# Fitting an antibody to the amidase AmpD

How does a binder grip a surface where oily rings lie among charged side chains? It has to cover the rings without stranding the charges. That is the problem posed by this site on AmpD, a 1,6-anhydro-N-acetylmuramyl-L-alanine amidase from Aeromonadales. Every structure and outcome here is a model's prediction, plausible but untested by experiment.

The target: MRIVAGWMEGVRQVPTPFFNARKKPFNISLIVIHGISLPPGIFGGHYIDDLFTGTLDKNADPYFAGIYKLEVSTHLFINRQGIITQYVSFLDRAWHAGRSAYNGEVECNDFSVGIELEGTDFEAYTDKQYQSLNAAVKALRRTYPQIQNRIAGHSDIAPGRKTDPGPFFDFSKLSPDF

The starting antibody Fv: VH: EVQLQQSGPVLVKPGASVKISCKASGYDFTSFRMHWVRQSNGKSLEWIGRIEPLIGRTSYKHNFKDKASLTVDKSSSTAYMELHSLTSEDSAVYYCARYFLDYWGQGTTLTVSS VL: QAVVTQESALTTSPGETVTLTCRSSTGAITESKGVNWVQEKPDHLFTGLIAGNKKRLPGVPARFSGSLIGDKAALTITGAQTEDEAIYFCALIEGQKFVFGGGTKLTVL

Predicted complex (target, then binder):
């Protein structure tokens, strides 16, 4: 996979207005793994796109009334079948990490790429998701070599606040870059 | 630092009800589910139920469905378990435990004297 | 309901590797149907060690690891220490509820 002007070629693209400029646009040095399902525990449909583009219908599910106003986004989303969608250029700051720190570096949105995996804390992610994730991580490391092996879960950078991607996400299934 | 502080030991008679508290600190209380577990004879562990503090949604093991009632007070970051219609078989140490059982309360000893 | 089976007791020595196992009566423990591991030390001191078969929890020493061996979950202590003398519980994850094993008493002599 090739990355051109911060966009991954050959993947589904759904640009969102939920982004801003990075403070240091050449300092892309972390990948943050997230988990998501909308409604919680339900896979498929268009609701992930709707949340990340600010078009979520508050009436489509009772859960959505509490979240439809959130201004959040991610760079990549990988559904259960391993299909990748990109919402934000890697050169831009997506709104995925919230209040966070990685090895003492605060505000992880400023220097990270957010990758959301469709899933829950209570079950494994699919082999197709790991295949697509590994391909994406390889492309990101090649394009932004400051990433190295700096890959963390949302729960690692926001301990006590976030739980995703949960204990069933297996970091050992990511190819090492040693 | 995550801490779960439970209420003190309780001695009651059969037929009584009791309410055990679990005060959480050091994390965002509403983001993590809370479980309740009992330990009988100082050895055997049994899951009682759980509560999602943000929305108050509960689930119980079948044999505790009419025995236990789980609630939370979000403003005080406190989870509660009320136990009803107590018998001597309910004498045990009761624990709150967070999420995937990563942090536990110190336990609350319940004695139901015949 | 599942019955979760663990060794009742194991003995090891400081510096040795010991493996505790966990088996479910309802089928193999897998990457999708997993367990948590919990340590009980004296005075009812419970601490989580491993979540979801393999995830070592924050603050847990690197000598603790979780794995799958055949149809069982395993907790391995590589280079056991005297402070590892404890009771270890396996908690099978069924949906959003838990089924506990009987616990393994580990003695370190």
């Amino acid at each position: 996979m090739r990355i051109v002007a911060g966009w991954m070629e050959g993947v589904r693209q759904v640009p969102t207005p939920f982004f801003n400029a990075r403070k240091k646009p050449f300092n892309i040095s972390l990948i943050v793994i997230h988990g998501i399902s909308l409604p919680p525990g339900i896979f498929g449909g268009h609701y992930i796109d709707d949340l990340f583009t600010g078009t979520l219908d508050k009436n489509a599910d009772p859960y959505f009334a509490g979240i439809y106003k959130l201004e959040v986004s991610t760079h990549l989303f990988i559904n259960r079948q391993g299909i990748i969608t990109q919402y934000v250029s890697f050169l831009d700051r997506a709104w995925h990490a919230g209040r966070s720190a990685y090895n003492g570096e605060v505000e992880c949105n400023d220097f990270s790429v957010g990758i959301e995996l469709e899933g829950t804390d209570f079950e494994a992610y699919t082999d197709k998701q790991y295949q697509s994730l590994n391909a994406a991580v390889k492309a990101l490391r090649r394009t932004y070599p400051q990433i190295q092996n700096r890959i963390a879960g949302h729960s690692d950078i926001a301990p006590g606040r976030k739980t995703d991607p949960g204990p069933f996400f297996d970091f050992s299934k990511l190819s090492p870059d040693f | 630092e995550v801490q779960l502080q439970q209420s003190g030991p309780v001695l009651v008679k059969p037929g009584a009800s009791v309410k055990i508290s679990c005060k959480a600190s050091g994390y965002d209380f509403t983001s993590f589910r809370m479980h309740w577990v009992r330990q009988s004879n100082g050895k055997s562990l049994e899951w009682i139920g759980r509560i999602e503090p943000l929305i108050g949604r509960t689930s119980y093991k079948h044999n505790f469905k009419d025995k236990a009632s789980l609630t939370v007070d979000k403003s005080s970051s406190t989870a509660y378990m009320e136990l009803h219609s107590l018998t001597s078989e309910d004498s045990a140490v009761y624990y709150c435990a967070r999420y995937f059982l990563d942090y536990w309360g110190q336990g609350t000893t319940l004695t139901v004297s015949s | 309901q599942a019955v979760v089976t663990q060794e009742s007791a194991l003995t090891t020595s400081p510096g040795e590797t010991v493996t505790l196992t966990c088996r479910s009566s309802t089928g193999a423990i897998t990457e999708s149907k997993g367990v948590n591991w919990v340590q009980e030390k004296p005075d009812h001191l419970f601490t989580g060690l491993i979540a979801g078969n393999k995830k070592r929890l924050p603050g847990v020493p690197a000598r603790f690891s979780g794995s799958l061996i055949g149809d069982k979950a395993a907790l391995t202590i590589t280079g056991a220490q005297t402070e590892d003398e404890a009771i270890y519980f396996c908690a099978l994850i069924e949906g959003q509820k838990f089924v506990f094993g009987g616990g393994t008493k580990l003695t370190v002599l």

HC and LC mark the binder's heavy and light chains, each numbered sequentially, and residues with neither mark belong to the target. Each trial is compared with the working design, the best so far.

## The surface around Phe122, Pro167 and Phe168

Does LC G52F help, hurt or do neither? It is predicted to hurt badly. LC Gly52, in CDR-L2, grazes Pro167 and Phe168, and with phenylalanine there the model cannot place the antibody reliably. There is probably no room for a ring.

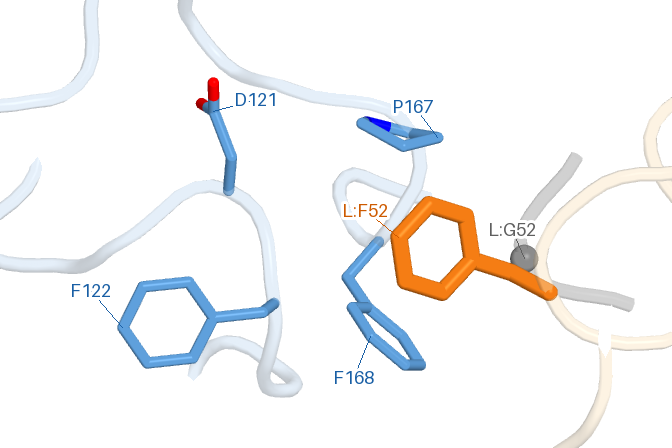
LC G52F near Asp121, Phe122, Pro167 and Phe168, with the old side chain gray, the new one orange and target residues blue. Only one of the repeated predictions is pictured each time, with dashes for its possible hydrogen bonds; the text goes by what most predictions agree on, which may be fewer bonds.

What does HC F100L do to recognition of the target? Predicted recognition is essentially the same. HC Phe100, in CDR-H3, rests against Asp121, Phe122, Pro167 and Phe168. Leucine keeps only Phe122 and Pro167, and HC Tyr99 loses its hydrogen bond to the Thr163 backbone. A smaller nonpolar group apparently suffices, but with no gain, phenylalanine stays.

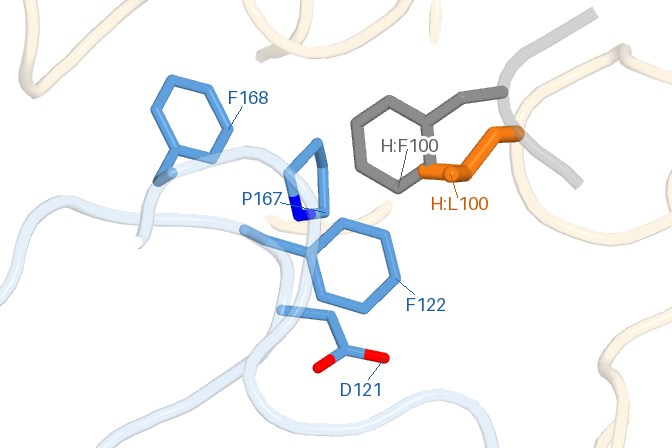
HC F100L beside Asp121, Phe122, Pro167 and Phe168.

Should we worry about HC R33S/Y99D with LC G34W? Yes, predicted binding worsens sharply. Beforehand, HC Arg33 leans on Phe122, HC Tyr99 hydrogen-bonds to Asp121 and the Thr163 backbone, and LC Gly34 skims Phe168. Afterwards, no dependable arrangement emerges. The new aspartate may repel Asp121, or tryptophan may crowd Phe168, but we cannot separate the swaps.

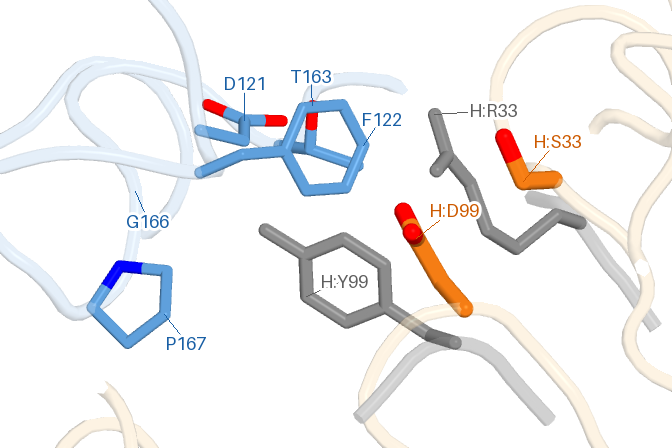
HC Y99D/R33S with Asp121, Phe122, Thr163, Gly166 and Pro167.

## The edges of the site and the CDR-H1 loop

How does LC K54E change affinity? The model lowers it greatly. LC Lys54, in CDR-L2, just reaches Asp170, and the glutamate variant has no convincing fit. Charges act over a distance, so turning attraction into repulsion could matter even at so light a contact.

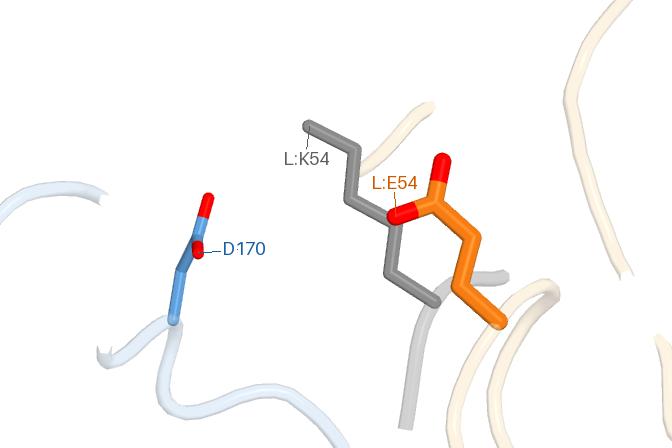
LC K54E next to Asp170.

Is HC I55M likely to hurt the interaction? No, it is expected to help. Neither isoleucine nor the more flexible methionine touches the target steadily from this CDR-H2 position, so the contacts do not explain the gain. HC Met55 joins the working design.

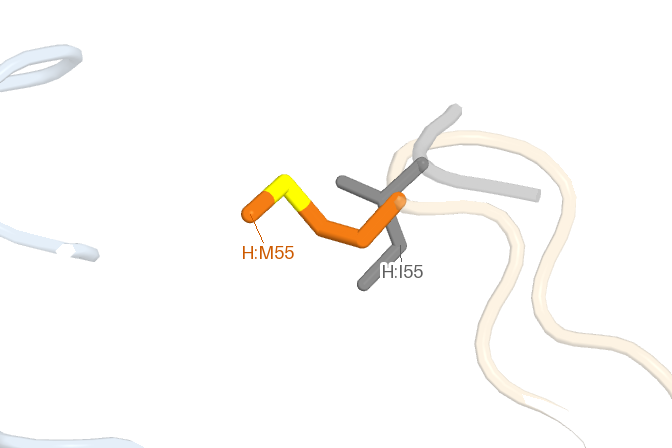
HC I55M, with no target residue close enough to draw.

How would you rate HC Y27N/D28S/R33I? The prediction is a heavy loss. In CDR-H1, HC Tyr27 lies against Gly160, HC Asp28 makes a backbone-to-backbone hydrogen bond with it, and HC Arg33 meets Phe122. The variant's placement is uncertain. Losing the tyrosine ring or reshaping the loop could be responsible.

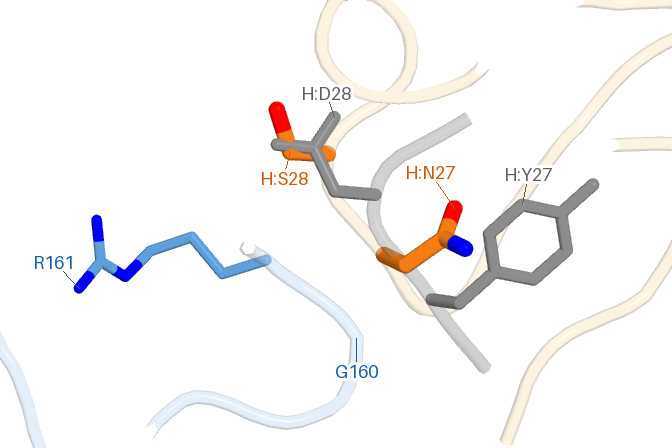
HC D28S/Y27N beside Gly160 and Arg161.

## The neighbours of Asp121 and Phe122

Does the antibody recognise its target differently with HC R33N/Y99F and LC G52S? Predicted recognition suffers greatly. The original residues touch Phe122, hydrogen-bond to Asp121 and brush Pro167 and Phe168, respectively, whereas the variant cannot be positioned with confidence. Phenylalanine lacks the hydroxyl that serves Asp121, though either companion swap may share the blame.

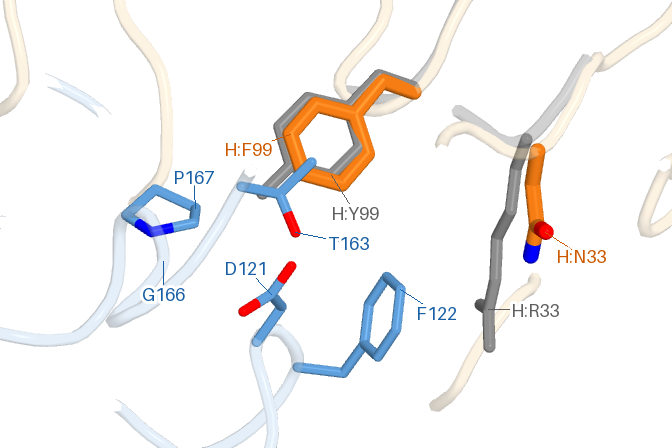
HC Y99F/R33N, overlaid on the earlier pose, with Asp121, Phe122, Thr163, Gly166 and Pro167.

Is LC Q96K cause for concern? Yes, binding is predicted to worsen. LC Gln96, in CDR-L3, only brushes Phe122, while lysine settles against it. More contact is evidently no guarantee, and the contacts leave this loss unexplained.

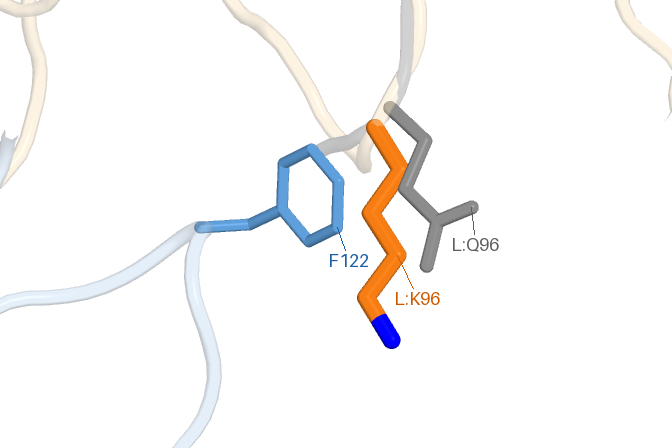
LC Q96K beside Phe122.

What happens to affinity with HC S31A? The computed affinity hardly moves. HC Ser31 hydrogen-bonds to the Arg161 backbone, while alanine merely skims Arg161 and Thr163. That bond seems worth little, perhaps because water can replace it. We keep serine.

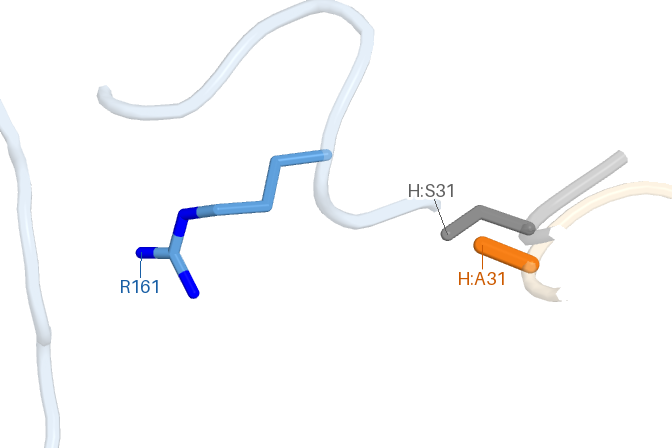
HC S31A beside Arg161.

Would LC Q96F harm the interaction? Yes, the model says it likely would. We might picture the new ring stacking on Phe122, but glutamine's light touch gives way to no lasting contact. Since lysine also does worse, glutamine's neutral, polar amide may suit this spot.

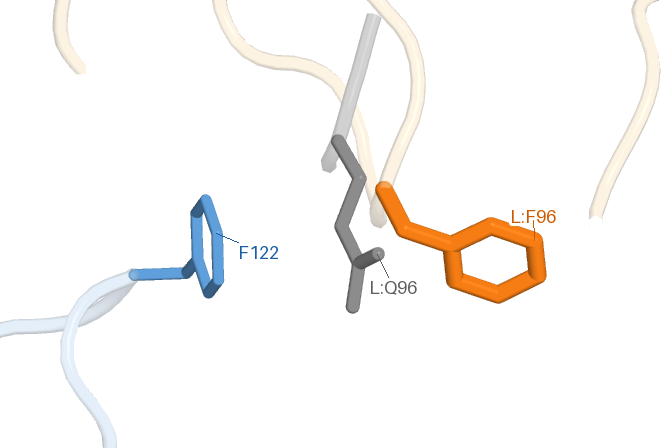
LC Q96F near Phe122.

Is HC F100R helpful, harmful or neutral? It is predicted to be very harmful. The ring's contacts with Asp121, Phe122, Pro167 and Phe168 give way to no trustworthy fit. Although Asp121 offers an opposite charge, leucine's adequacy suggests that this position wants a nonpolar group, and burying arginine is costly.

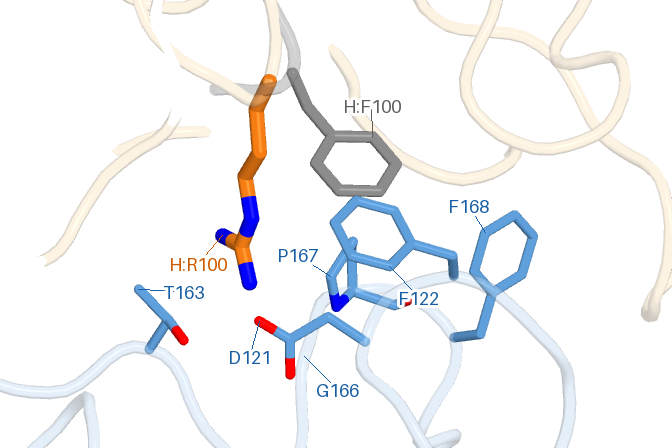
HC F100R, overlaid on the earlier pose, with Asp121, Phe122, Thr163, Gly166, Pro167 and Phe168.

How well is the target recognised after HC Y99N? Far less well, the model predicts. Tyrosine hydrogen-bonds to Asp121 and lies against it and Thr163, whereas asparagine only grazes these and Phe122. HC Phe100 trades Phe122 for Thr163, and LC Ile93 picks up Phe122. Asparagine can donate a hydrogen bond, but is probably too short to deliver it.

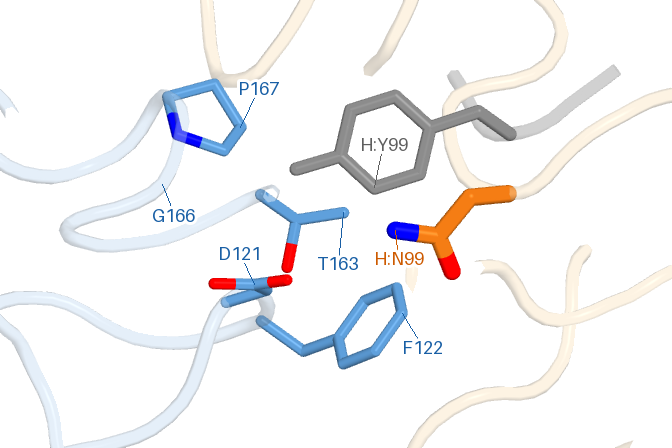
HC Y99N with Asp121, Phe122, Thr163, Gly166 and Pro167.

Might HC R33H wreck binding? No, it is expected to enhance it. Histidine gives up arginine's steady contact with Phe122, but HC Tyr99 and LC Ile93 now meet that ring, while HC Phe100 shifts from it to Thr163. A compact residue may let its neighbours settle better, although similar shifts accompany the previous trial's loss. HC His33 is carried forward.

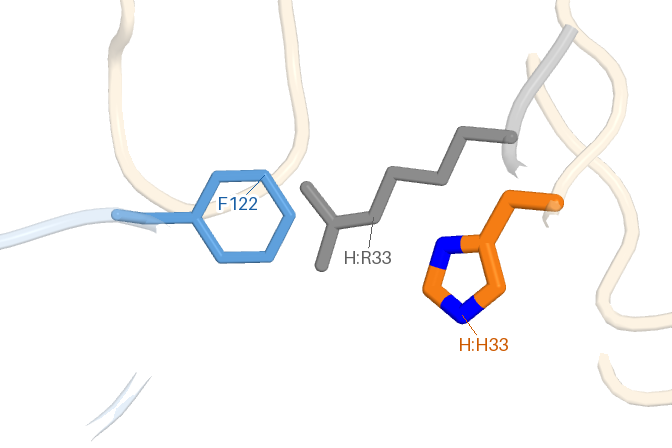
HC R33H near Phe122.

Which way does affinity go with HC D28I/Y99Q and LC I93V? It goes up in the prediction. HC Ile28 preserves the backbone bond to Gly160 and the contact with Arg161. HC Gln99 retains the hydrogen bond to Asp121 and touches Phe122, but leaves Thr163. LC Val93 keeps Phe168 and releases Phe122. Elsewhere, HC His33 gains Phe122 and HC Phe32 loses Arg161. Glutamine, one carbon longer than asparagine, seems to have the necessary reach. No swap can be credited alone, and all three enter the working design.

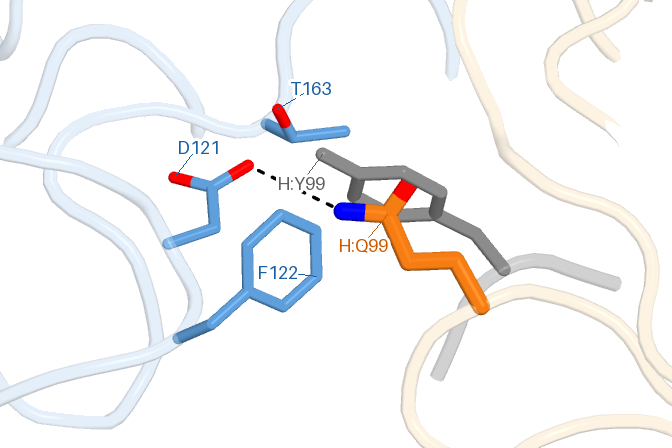
HC Y99Q with Asp121, Phe122 and Thr163.

Can we expect HC F100H to weaken the interaction? Yes, it is modelled as weaker. Phenylalanine now lies against Asp121, Thr163 and Pro167, and histidine exchanges Thr163 for Phe122. Set beside leucine and arginine, this result suggests that being nonpolar matters more here than having a ring.

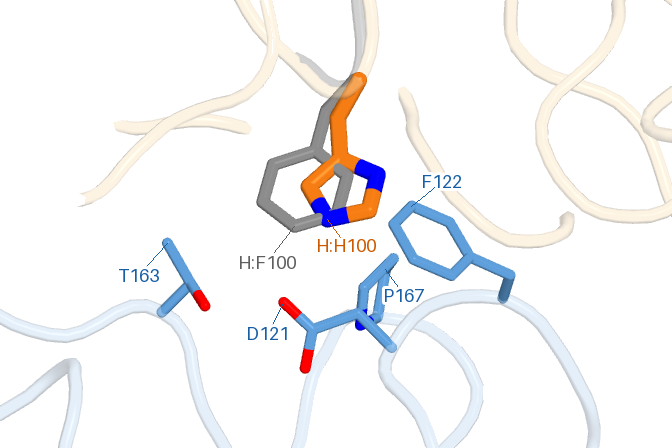
HC F100H with Asp121, Phe122, Thr163 and Pro167.

## The flank at Pro62 and Tyr63

Is HC R57G a gain, a loss or neither? Neither, by prediction. HC Arg57, in CDR-H2, skims Pro40, Asp61 and Tyr63, and glycine holds no steady contact. The arginine seems to contribute little despite the nearby acid, but with nothing gained it stays.

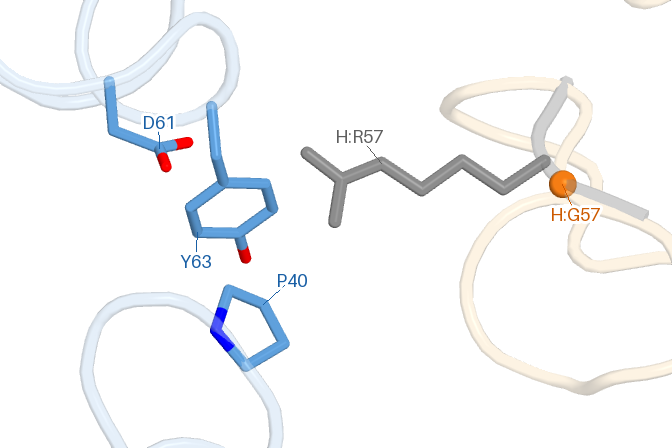
HC R57G near Pro40, Asp61 and Tyr63.

What becomes of recognition with HC M55F and LC G95E/Q96G? It is predicted to suffer severely. By now HC Met55 rests on Pro62 and Tyr63, LC Gly95 grazes Phe122, and LC Gln96 sits against it. The variant finds no reliable placement. A rigid ring may fit the flank poorly, or moving the glycine may distort CDR-L3, but this trial cannot tell us which.

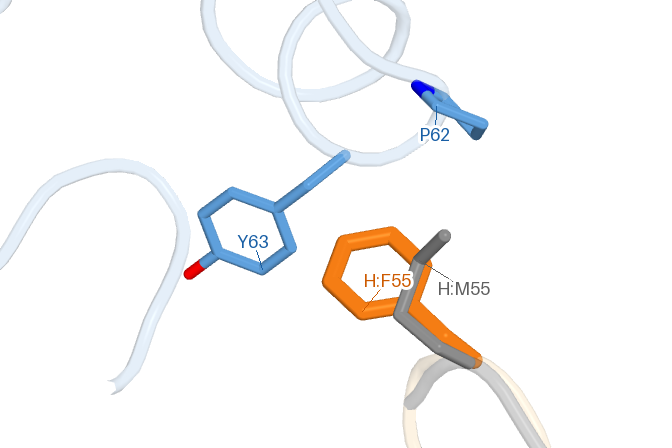
HC M55F, overlaid on the earlier pose, with Pro62 and Tyr63.

## What this target wants

The best design carries HC D28I/R33H/I55M/Y99Q and LC I93V. It is predicted to bind far better than the start, with a confidently modelled interface.

Its sequence: VH: EVQLQQSGPVLVKPGASVKISCKASGYIFTSFHMHWVRQSNGKSLEWIGRIEPLMGRTSYKHNFKDKASLTVDKSSSTAYMELHSLTSEDSAVYYCARQFLDYWGQGTTLTVSS VL: QAVVTQESALTTSPGETVTLTCRSSTGAITESKGVNWVQEKPDHLFTGLIAGNKKRLPGVPARFSGSLIGDKAALTITGAQTEDEAIYFCALVEGQKFVFGGGTKLTVL

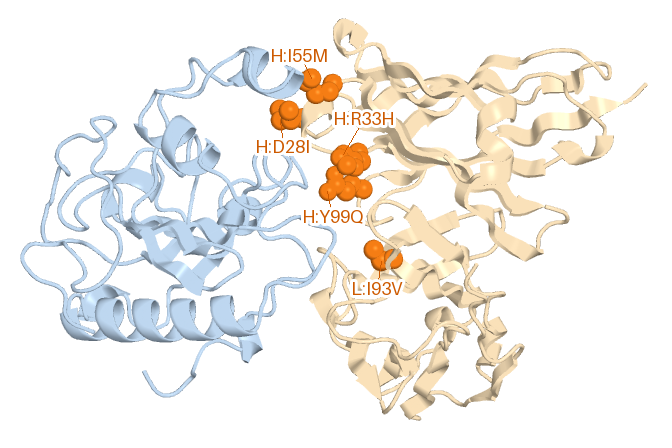
The final complex, with the target pale blue, the binder pale orange and side chains that differ from the start as orange spheres.

At the centre, the predictions favor a hydrogen-bond donor at HC 99 long enough to reach Asp121, such as glutamine or tyrosine, and a nonpolar side chain at HC 100 against Pro167. Around Phe122 they favor histidine at HC 33 and glutamine at LC 96, while LC Val93 covers Phe168.

At the edges, they favor methionine at HC 55, by Pro62 and Tyr63, and lysine at LC 54, which forms a salt bridge with Asp170 in the final model. LC Glu31 pairs with Lys173, and CDR-H1 holds Gly160 through HC Tyr27, HC Phe32 and the backbone of HC Ile28. The side chains of HC Ser31 and HC Arg57 appear dispensable.

The predictions argue against a bulky ring at LC 52, an acid at LC 54, lysine or phenylalanine at LC 96, a short polar side chain at HC 99, and a polar or charged one at HC 100.